Recognition of a Roadblock/LAMTOR2 domain protein by an antibody Fv

The target, a Roadblock/LAMTOR2 domain-containing protein from Nitrososphaerota: MSNKEDIRKNKEICNKILAINPKIRYVGMINRFGKTVAGVIRKGIRPLFRPEQIRNEFFLTATREFLRKDFNFTLGKIFFTLTVHEKVKIISFTTDIVTFYITTENDVSYDEIVKIVEVVSKLNI

The starting Fv: VH: QVQLVESGGGVVQPGRSLRLSCAASGFTFSDYFMHWVRQAPGKGLEWVAVITRKGKRSSYIESVKGRFTISRDNSKNTLYLQMNSLRVEDTAVYYCALGDSSDHFSLANWGQGTLVTVSS VL: DVVMTQSPLSLAVTLGQPASISCRSTQSSEDSNAKFFYNWFQQRPGQSPRRLIYKVSNRASGVPDRFSGSESGTDFTLKISRVEAEDVGLYYCMQPGYLSVTFGQGTKVEIK

Folding the sequences together gives this model.
Amino acid sequence: MSNKEDIRKNKEICNKILAINPKIRYVGMINRFGKTVAGVIRKGIRPLFRPEQIRNEFFLTATREFLRKDFNFTLGKIFFTLTVHEKVKIISFTTDIVTFYITTENDVSYDEIVKIVEVVSKLNI
Amino acid sequence: QVQLVESGGGVVQPGRSLRLSCAASGFTFSDYFMHWVRQAPGKGLEWVAVITRKGKRSSYIESVKGRFTISRDNSKNTLYLQMNSLRVEDTAVYYCALGDSSDHFSLANWGQGTLVTVSS
Amino acid sequence: DVVMTQSPLSLAVTLGQPASISCRSTQSSEDSNAKFFYNWFQQRPGQSPRRLIYKVSNRASGVPDRFSGSESGTDFTLKISRVEAEDVGLYYCMQPGYLSVTFGQGTKVEIK
């Protein structure tokens, strides 16, 4: 019940990101512990994952970000990660407080991926 | 050398307001999350609030929501805590604390604290 | 809501003797990554807290190597291999949450 305004704000951010490109399937915000802060799926899109698979995927995504931070001293910060599957492309990148987890149709171009990342990086969050 | 110096504490009656300040020096203030932590006399540490680097997000312990406002002025290297509708249970030493660059919620450096006493 | 429980709450130690403080979180396995972010703080009498340990086992800058942190199952432990007079004070464990921080209730360490 508490923090309804935070939930609404995070959902608004997810909807703004979803609107960047019609090929975006899902926009999630996950915290560094792998828990969902907010998520929006495009109307009419069938989820690919069962709920327990989503929990595992988000745990792995958050764990990767946590472990990769040890290399920031040497390599600099991570800008984003792109994972390309036969069925989807997955964009992840971390702000100070959340990781965005964005899935797209597999036929989204790499130029479109870069534009999505650029727009999201400029959001005031 | 990192320095954090709190000010603005004092004795006030319940229902009144106080504004705490924390002057920061020796580091790039705008690169760090800042926190307020309090300690009632003879009691343990209680986290109060956090604010992000640009001040766009903040979060509070439930007992102070709607009464306390954390803010920052990066041009003045200063963190603030506006405390309204003060209660006796808000009596504590208030510390400002610096979030670590590698983990914004790991409290790397602390000020010396400022005492707030709320009593009739 | 996360609750951090420290044990013991008070500890009297002979100089040069080892000391051990445990901390446990009520947070479930759903937040298993949170266990990687445990911190320990020391507060000497009349002083501000200072960070001793972050990310479970990393010593903060300037902290002597007699302080170490570890994890075992659901318990997180701060060890002082040989207690010195300057180690008297309060010790707090801490776990970060999402946009929040939770401290344990504290452990008083004193010399007997």

The site combines two loops, bearing N31, R32, F33 and K35 and the pair D96 and I97, with a strand residue, V37, and a helical face presenting F59, T63 and F66. Antibody residues are labelled VH or VL and numbered sequentially along each chain; unlabelled residues belong to the target. Every structure and outcome here is a computed prediction, untested by experiment.

Trial 1. As a result of VH K56F, VH S58K, VH S102I and VL N58K, predicted affinity increases. VH K56 only grazes N124, whereas the phenylalanine rests against it and forms a backbone hydrogen bond with K9. The other three positions make little or no contact. VH R57 gains I125, while the salt bridge from VL D31 to K35 lapses. Better packing in CDR-H2 may help, but no mutation is isolated. All four enter the parent sequence, the design against which new variants are judged.

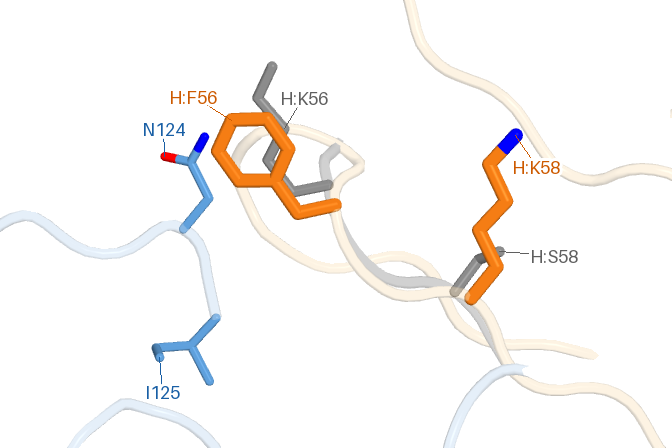
VH K56F and VH S58K near N124 and I125, with old side chains gray, new ones orange and target residues blue. These views use one predicted model apiece and draw its polar contacts as dashes; the description keeps to bonds found in a majority of the models.

Trial 2. With VH F33Y, VH D103Q, VH F105D and VL F37W, binding is expected to fall far below that of the parent sequence. No reliable pose emerges. In the parent, VH F33 covers D96 and I97, VH D103 pairs with R32, VH F105 lies against R32, and VL F37 contacts R32, F33 and F66. Altering three partners of one arginine together plausibly disrupts its setting.

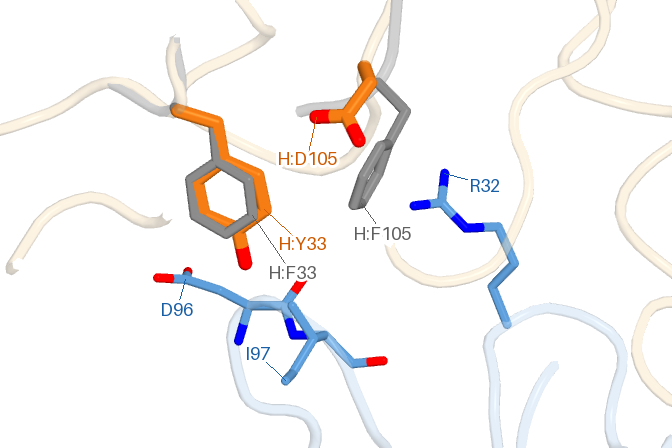
VH F33Y and VH F105D, laid onto the parent's pose, with R32, D96 and I97.

Trial 3. The Fv with VL L99Y is a weaker predicted hit than the parent sequence. Both side chains touch I97, but the surroundings shift. VH H104 loses its hydrogen bond to D96, VH R53 adds packing there, and VL Y98 trades V37 for F33 and K35. The bulkier ring may displace its neighbours, and leucine stays.

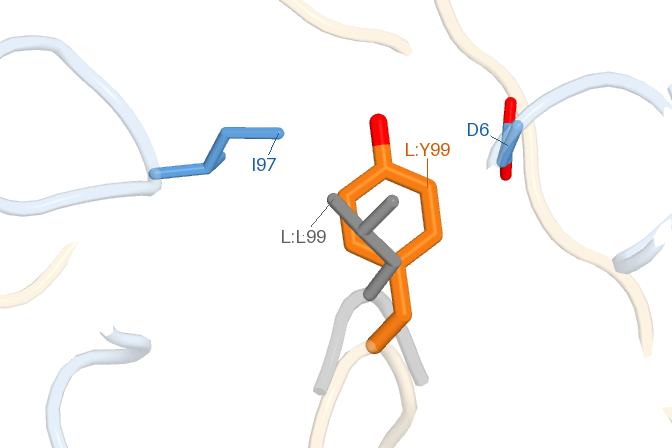
VL L99Y with D6 and I97.

Trial 4. The sequence containing VL Y98W is modelled to bind about as tightly as the parent. Tyrosine hydrogen-bonds to D6 and N10 and lies against N31, V37 and V98. Tryptophan keeps most of this, giving up the N10 bond and reaching I97, while VL N33 gains a main-chain bond with F33. The exchanges apparently balance, and tyrosine is kept.

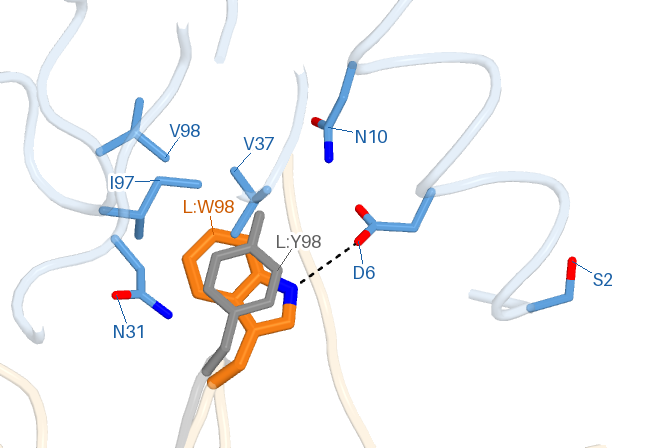
VL Y98W with D6, N10, N31, V37, I97 and V98.

Trial 5. The VL N33G variant's affinity is estimated to be close to that of the parent sequence. Asparagine hydrogen-bonds to T63 and the R32 backbone and leans on F59. Glycine merely brushes F33 and F59, and VL F36 loses F66. The contacts do not explain this tolerance, though such hydrogen bonds may only repay the cost of shedding water. The parent is unchanged.

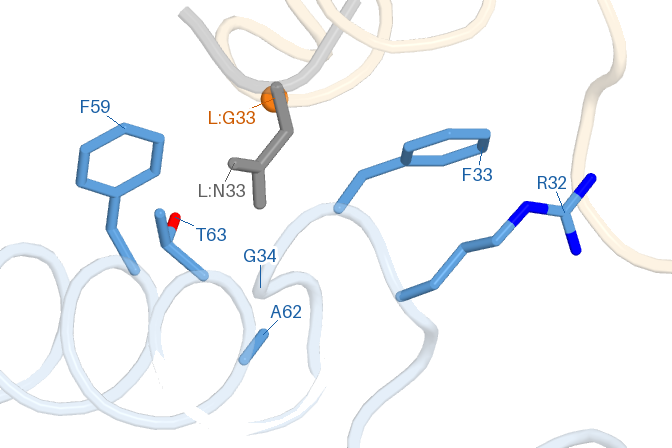
VL N33G with R32, F33, F59 and T63.

Trial 6. Predicted engagement of the target by the VL F36Y variant remains about the same. Phenylalanine contacts F66 and L67 on the helix, and tyrosine keeps F66 alone. The hydroxyl finds no partner, so the shared ring probably does the work. Phenylalanine remains.

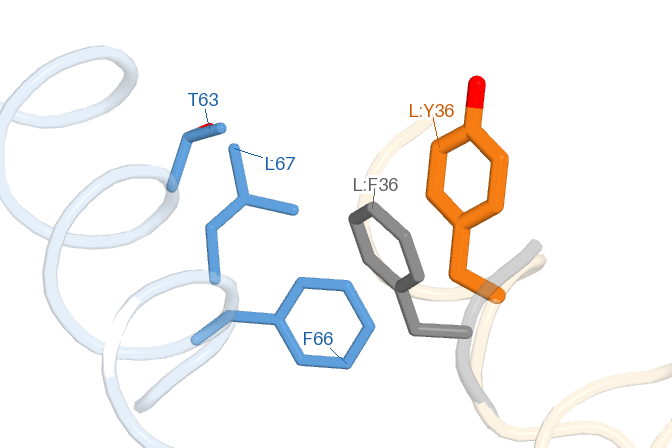
VL F36Y with T63, F66 and L67.

Trial 7. When VL Y98W and VL L99Y are combined, predicted affinity drops sharply. The complex cannot be placed with confidence, leaving the former contacts with D6, N10, V37 and I97 in doubt. Singly, the first mutation is neutral and the second costly. Together they do worse than either, suggesting too little room to enlarge both adjacent CDR-L3 residues.

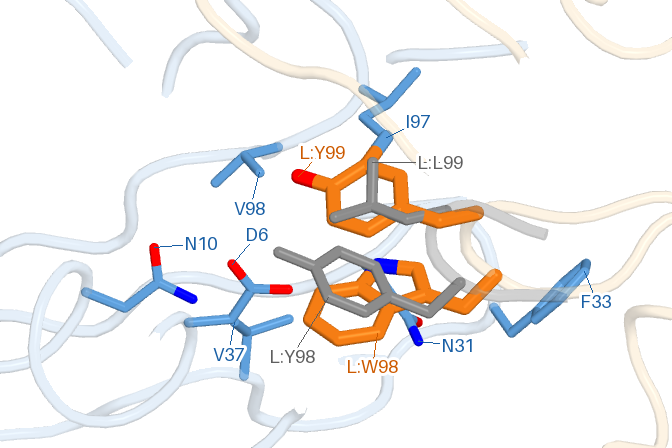
VL Y98W and VL L99Y with D6, N10, V37, I97 and V98.

Trial 8. For VH F105L, binding is expected to decrease relative to the parent sequence. Leucine still touches R32, as phenylalanine does, but VL L99 loses I97. A flat ring may suit the arginine better, or support the neighbouring loops better, than a branched chain. The mutation is dropped.

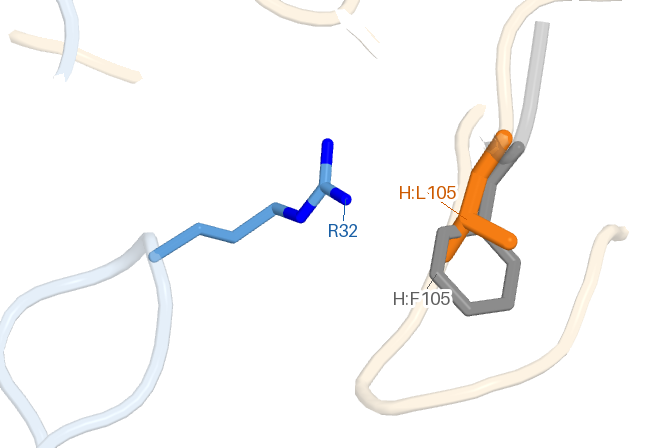
VH F105L with R32.

Trial 9. The Fv with VH T52F and VH R57F is a far weaker predicted hit, with no dependable pose. VH T52 only skims I97, but VH R57 is extensively engaged. It forms a salt bridge with D6, hydrogen-bonds to N10 and the I125 backbone, and lies along I97, I125 and the like-charged K9. Phenylalanine can supply none of those polar bonds, although crowding at VH 52 could also be responsible.

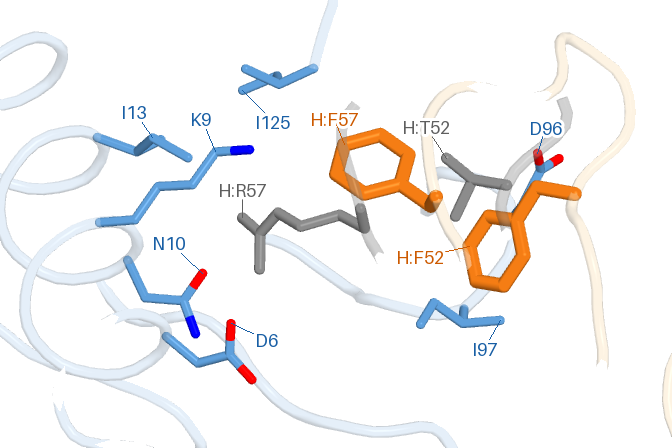
VH R57F and VH T52F with D6, K9, N10, I97 and I125.

Trial 10. The sequence containing VH F56K and VL S32G is modelled to bind more loosely. The restored lysine keeps the backbone bond with K9 and replaces packing against N124 with a hydrogen bond, while VH R57 loses its packing with I125. VL 32 stays marginal to F59 as either residue. This fits a preference for a ring at VH 56, but glycine might also loosen CDR-L1.

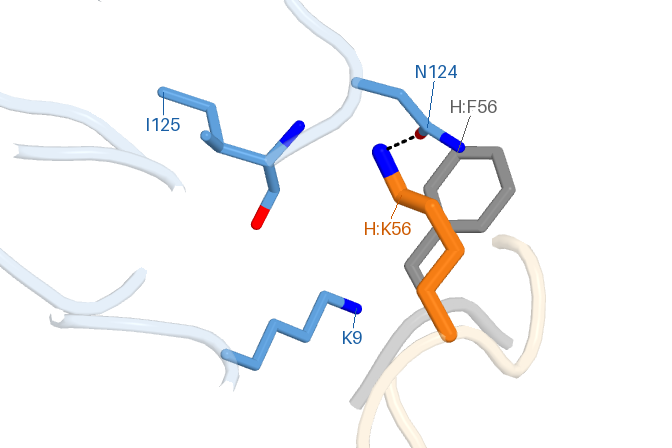
VH F56K with K9, N124 and I125.

Trial 11. The affinity of the variant with VH S101E and VL S100T is estimated to be higher than that of the parent sequence. Neither position makes a lasting contact with the target before or after, so the contacts leave the gain unexplained. An effect on loop shape or charge is possible. Both mutations are carried forward.

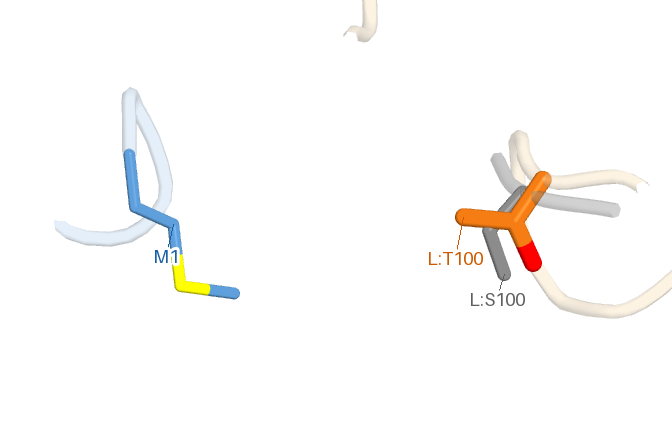
VL S100T with M1.

Trial 12. Predicted engagement by the variant with VH F56M and VL Y98W wanes. Methionine only skims K9, N124 and I125, without the backbone bond and packing seen with phenylalanine. Tryptophan retains N31 and V37 and adds V98, while the salt bridge from VH D103 to R32 disappears. Since VL Y98W is neutral in an earlier parent, methionine is the likelier cause, though this is not established.

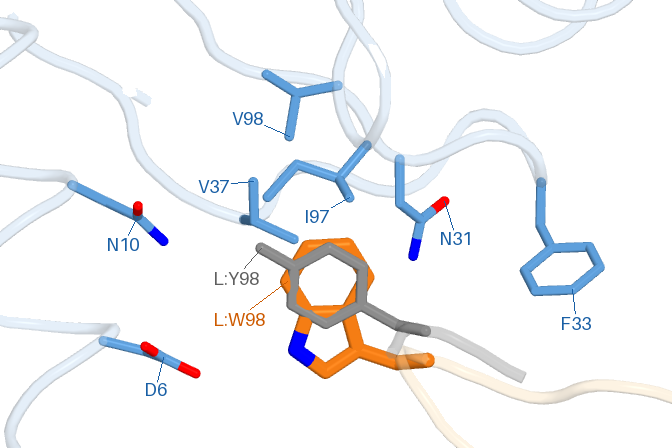
VL Y98W with N31, V37, I97 and V98.

Trial 13. As a result of VH F105Q and VL S32I, predicted affinity decreases. Isoleucine settles against F59, which serine hardly reaches, but glutamine largely lets go of R32, and VL Y98 loses N31. The result agrees with trial 8 in favoring a ring at VH 105, without clearing the isoleucine.

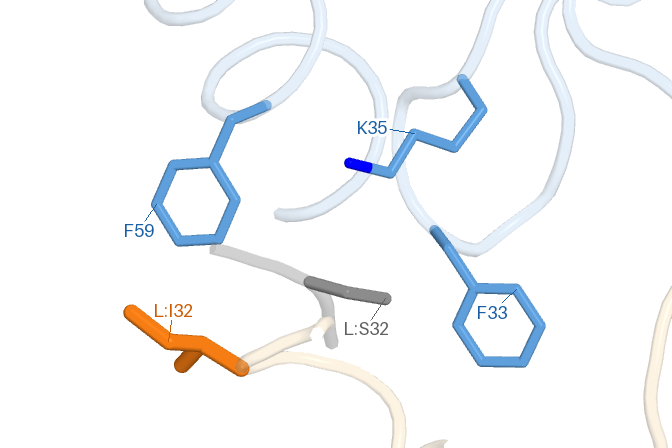
VL S32I with F33, K35 and F59.

Trial 14. With VH F33M, VH D103T, VL S32N and VL G97S, binding is expected to fall below that of the parent sequence. Methionine preserves contact with D96 and I97, asparagine reaches F59, and serine makes a backbone hydrogen bond with R32. Contacts with F33, L67 and K69 appear elsewhere. However, threonine exchanges the R32 salt bridge for contact with F66, and VH H104 loses its bond to D96. These polar losses may outweigh the additions.

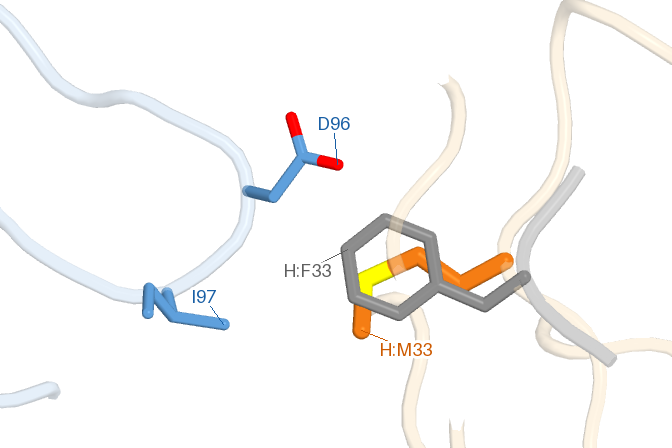
VH F33M with D96 and I97.

Trial 15. The Fv with VH F56K and VH H104P is a much weaker predicted hit. Lysine retains the contacts with K9 and N124. Proline still touches D96 but cannot donate histidine's hydrogen bond, and it constrains the CDR-H3 backbone. VH R57 also loses its bond to I125, and VL Y98 its contact with N31. The drop exceeds that in trial 10, which shares VH F56K, pointing tentatively to proline.

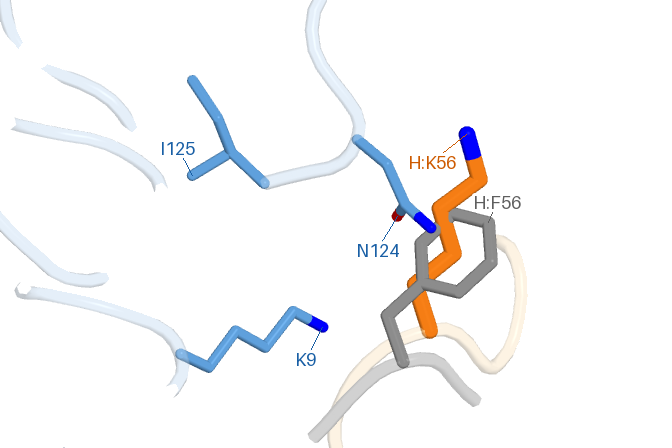
VH F56K with K9, N124 and I125.

Trial 16. The sequence containing VL E30K is modelled to bind more tightly. Neither glutamate nor lysine holds a contact with the target. Elsewhere, VL Q27 gains F33, VL F36 gains L67, and VH I102 forms a backbone hydrogen bond with K69, while VH F105 loses R32 and VL N33 loses F33. The charge reversal presumably acts indirectly, since the same new contacts accompany a weaker result in trial 14. The mutation joins the parent sequence.

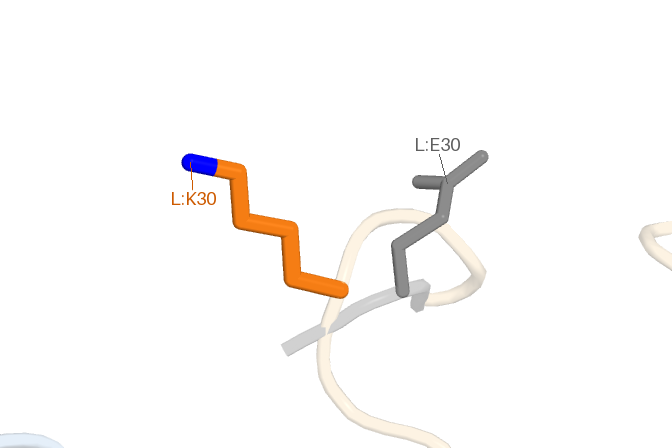
VL E30K, with no target residue near enough to be drawn.

Trial 17. The affinity of the variant with VL S32N and VL G97V is estimated to be far lower than that of the parent sequence. Asparagine meets F59 and valine meets F33, where serine and glycine scarcely touch, so the contacts do not account for the loss. CDR-L3 may need glycine's flexibility, but both mutations of VL G97 come with VL S32N, and their effects cannot be separated.

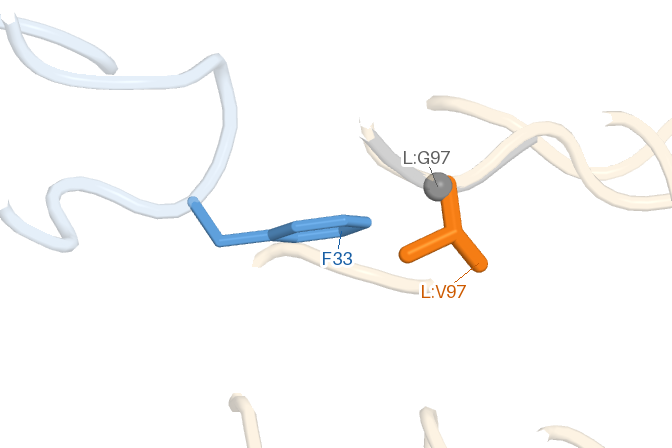
VL G97V with F33.

The best design is that of trial 16, predicted to bind far better than the start and modelled with a confident interface. It carries VH K56F, S58K, S101E and S102I, together with VL E30K, N58K and S100T.

Its sequence: VH: QVQLVESGGGVVQPGRSLRLSCAASGFTFSDYFMHWVRQAPGKGLEWVAVITRKGFRKSYIESVKGRFTISRDNSKNTLYLQMNSLRVEDTAVYYCALGDEIDHFSLANWGQGTLVTVSS VL: DVVMTQSPLSLAVTLGQPASISCRSTQSSKDSNAKFFYNWFQQRPGQSPRRLIYKVSKRASGVPDRFSGSESGTDFTLKISRVEAEDVGLYYCMQPGYLTVTFGQGTKVEIK

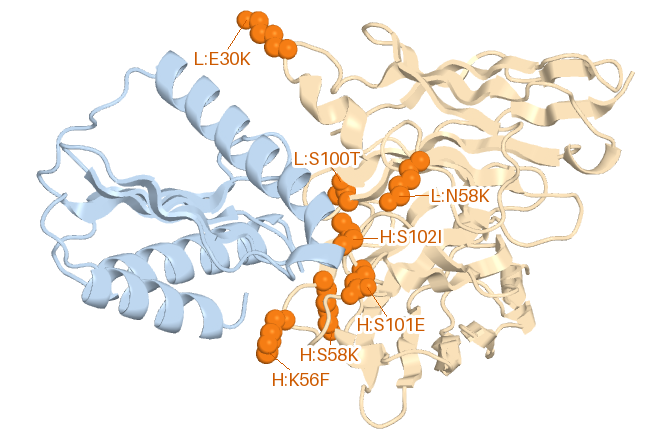
The final complex, with the target pale blue, the Fv pale orange and side chains that differ from the start as orange spheres.

The predictions favor a binder that meets this target's charges with complementary polar groups. Aspartate at VH 103 pairs with R32, and aspartate at VL 31 with K35. Arginine at VH 53 and histidine at VH 104 hold D96, and lysine at VL 55 pairs with D70. Arginine at VH 57 and tyrosine at VL 98 converge on D6 and N10.

Around these, the models favor aromatic and aliphatic packing: VH F33 and VL L99 against I97, VH F56 against N124, and VL F36 and VL F37 against F66, with the latter also covering R32 and F33. Phenylalanine is preferred at VH 105, even though its contact with R32 does not persist. VL 33 tolerates glycine, VL 36 tyrosine and VL 98 tryptophan, and positions without direct contact can still improve predicted binding.

The predictions disfavor tyrosine at VL 99, especially beside tryptophan at VL 98. Less certainly, because the mutations come in groups, they argue against proline at VH 104, removing the charge at VH 57 or VH 103, and replacing VL G97. Added contacts alone are a poor guide to predicted affinity.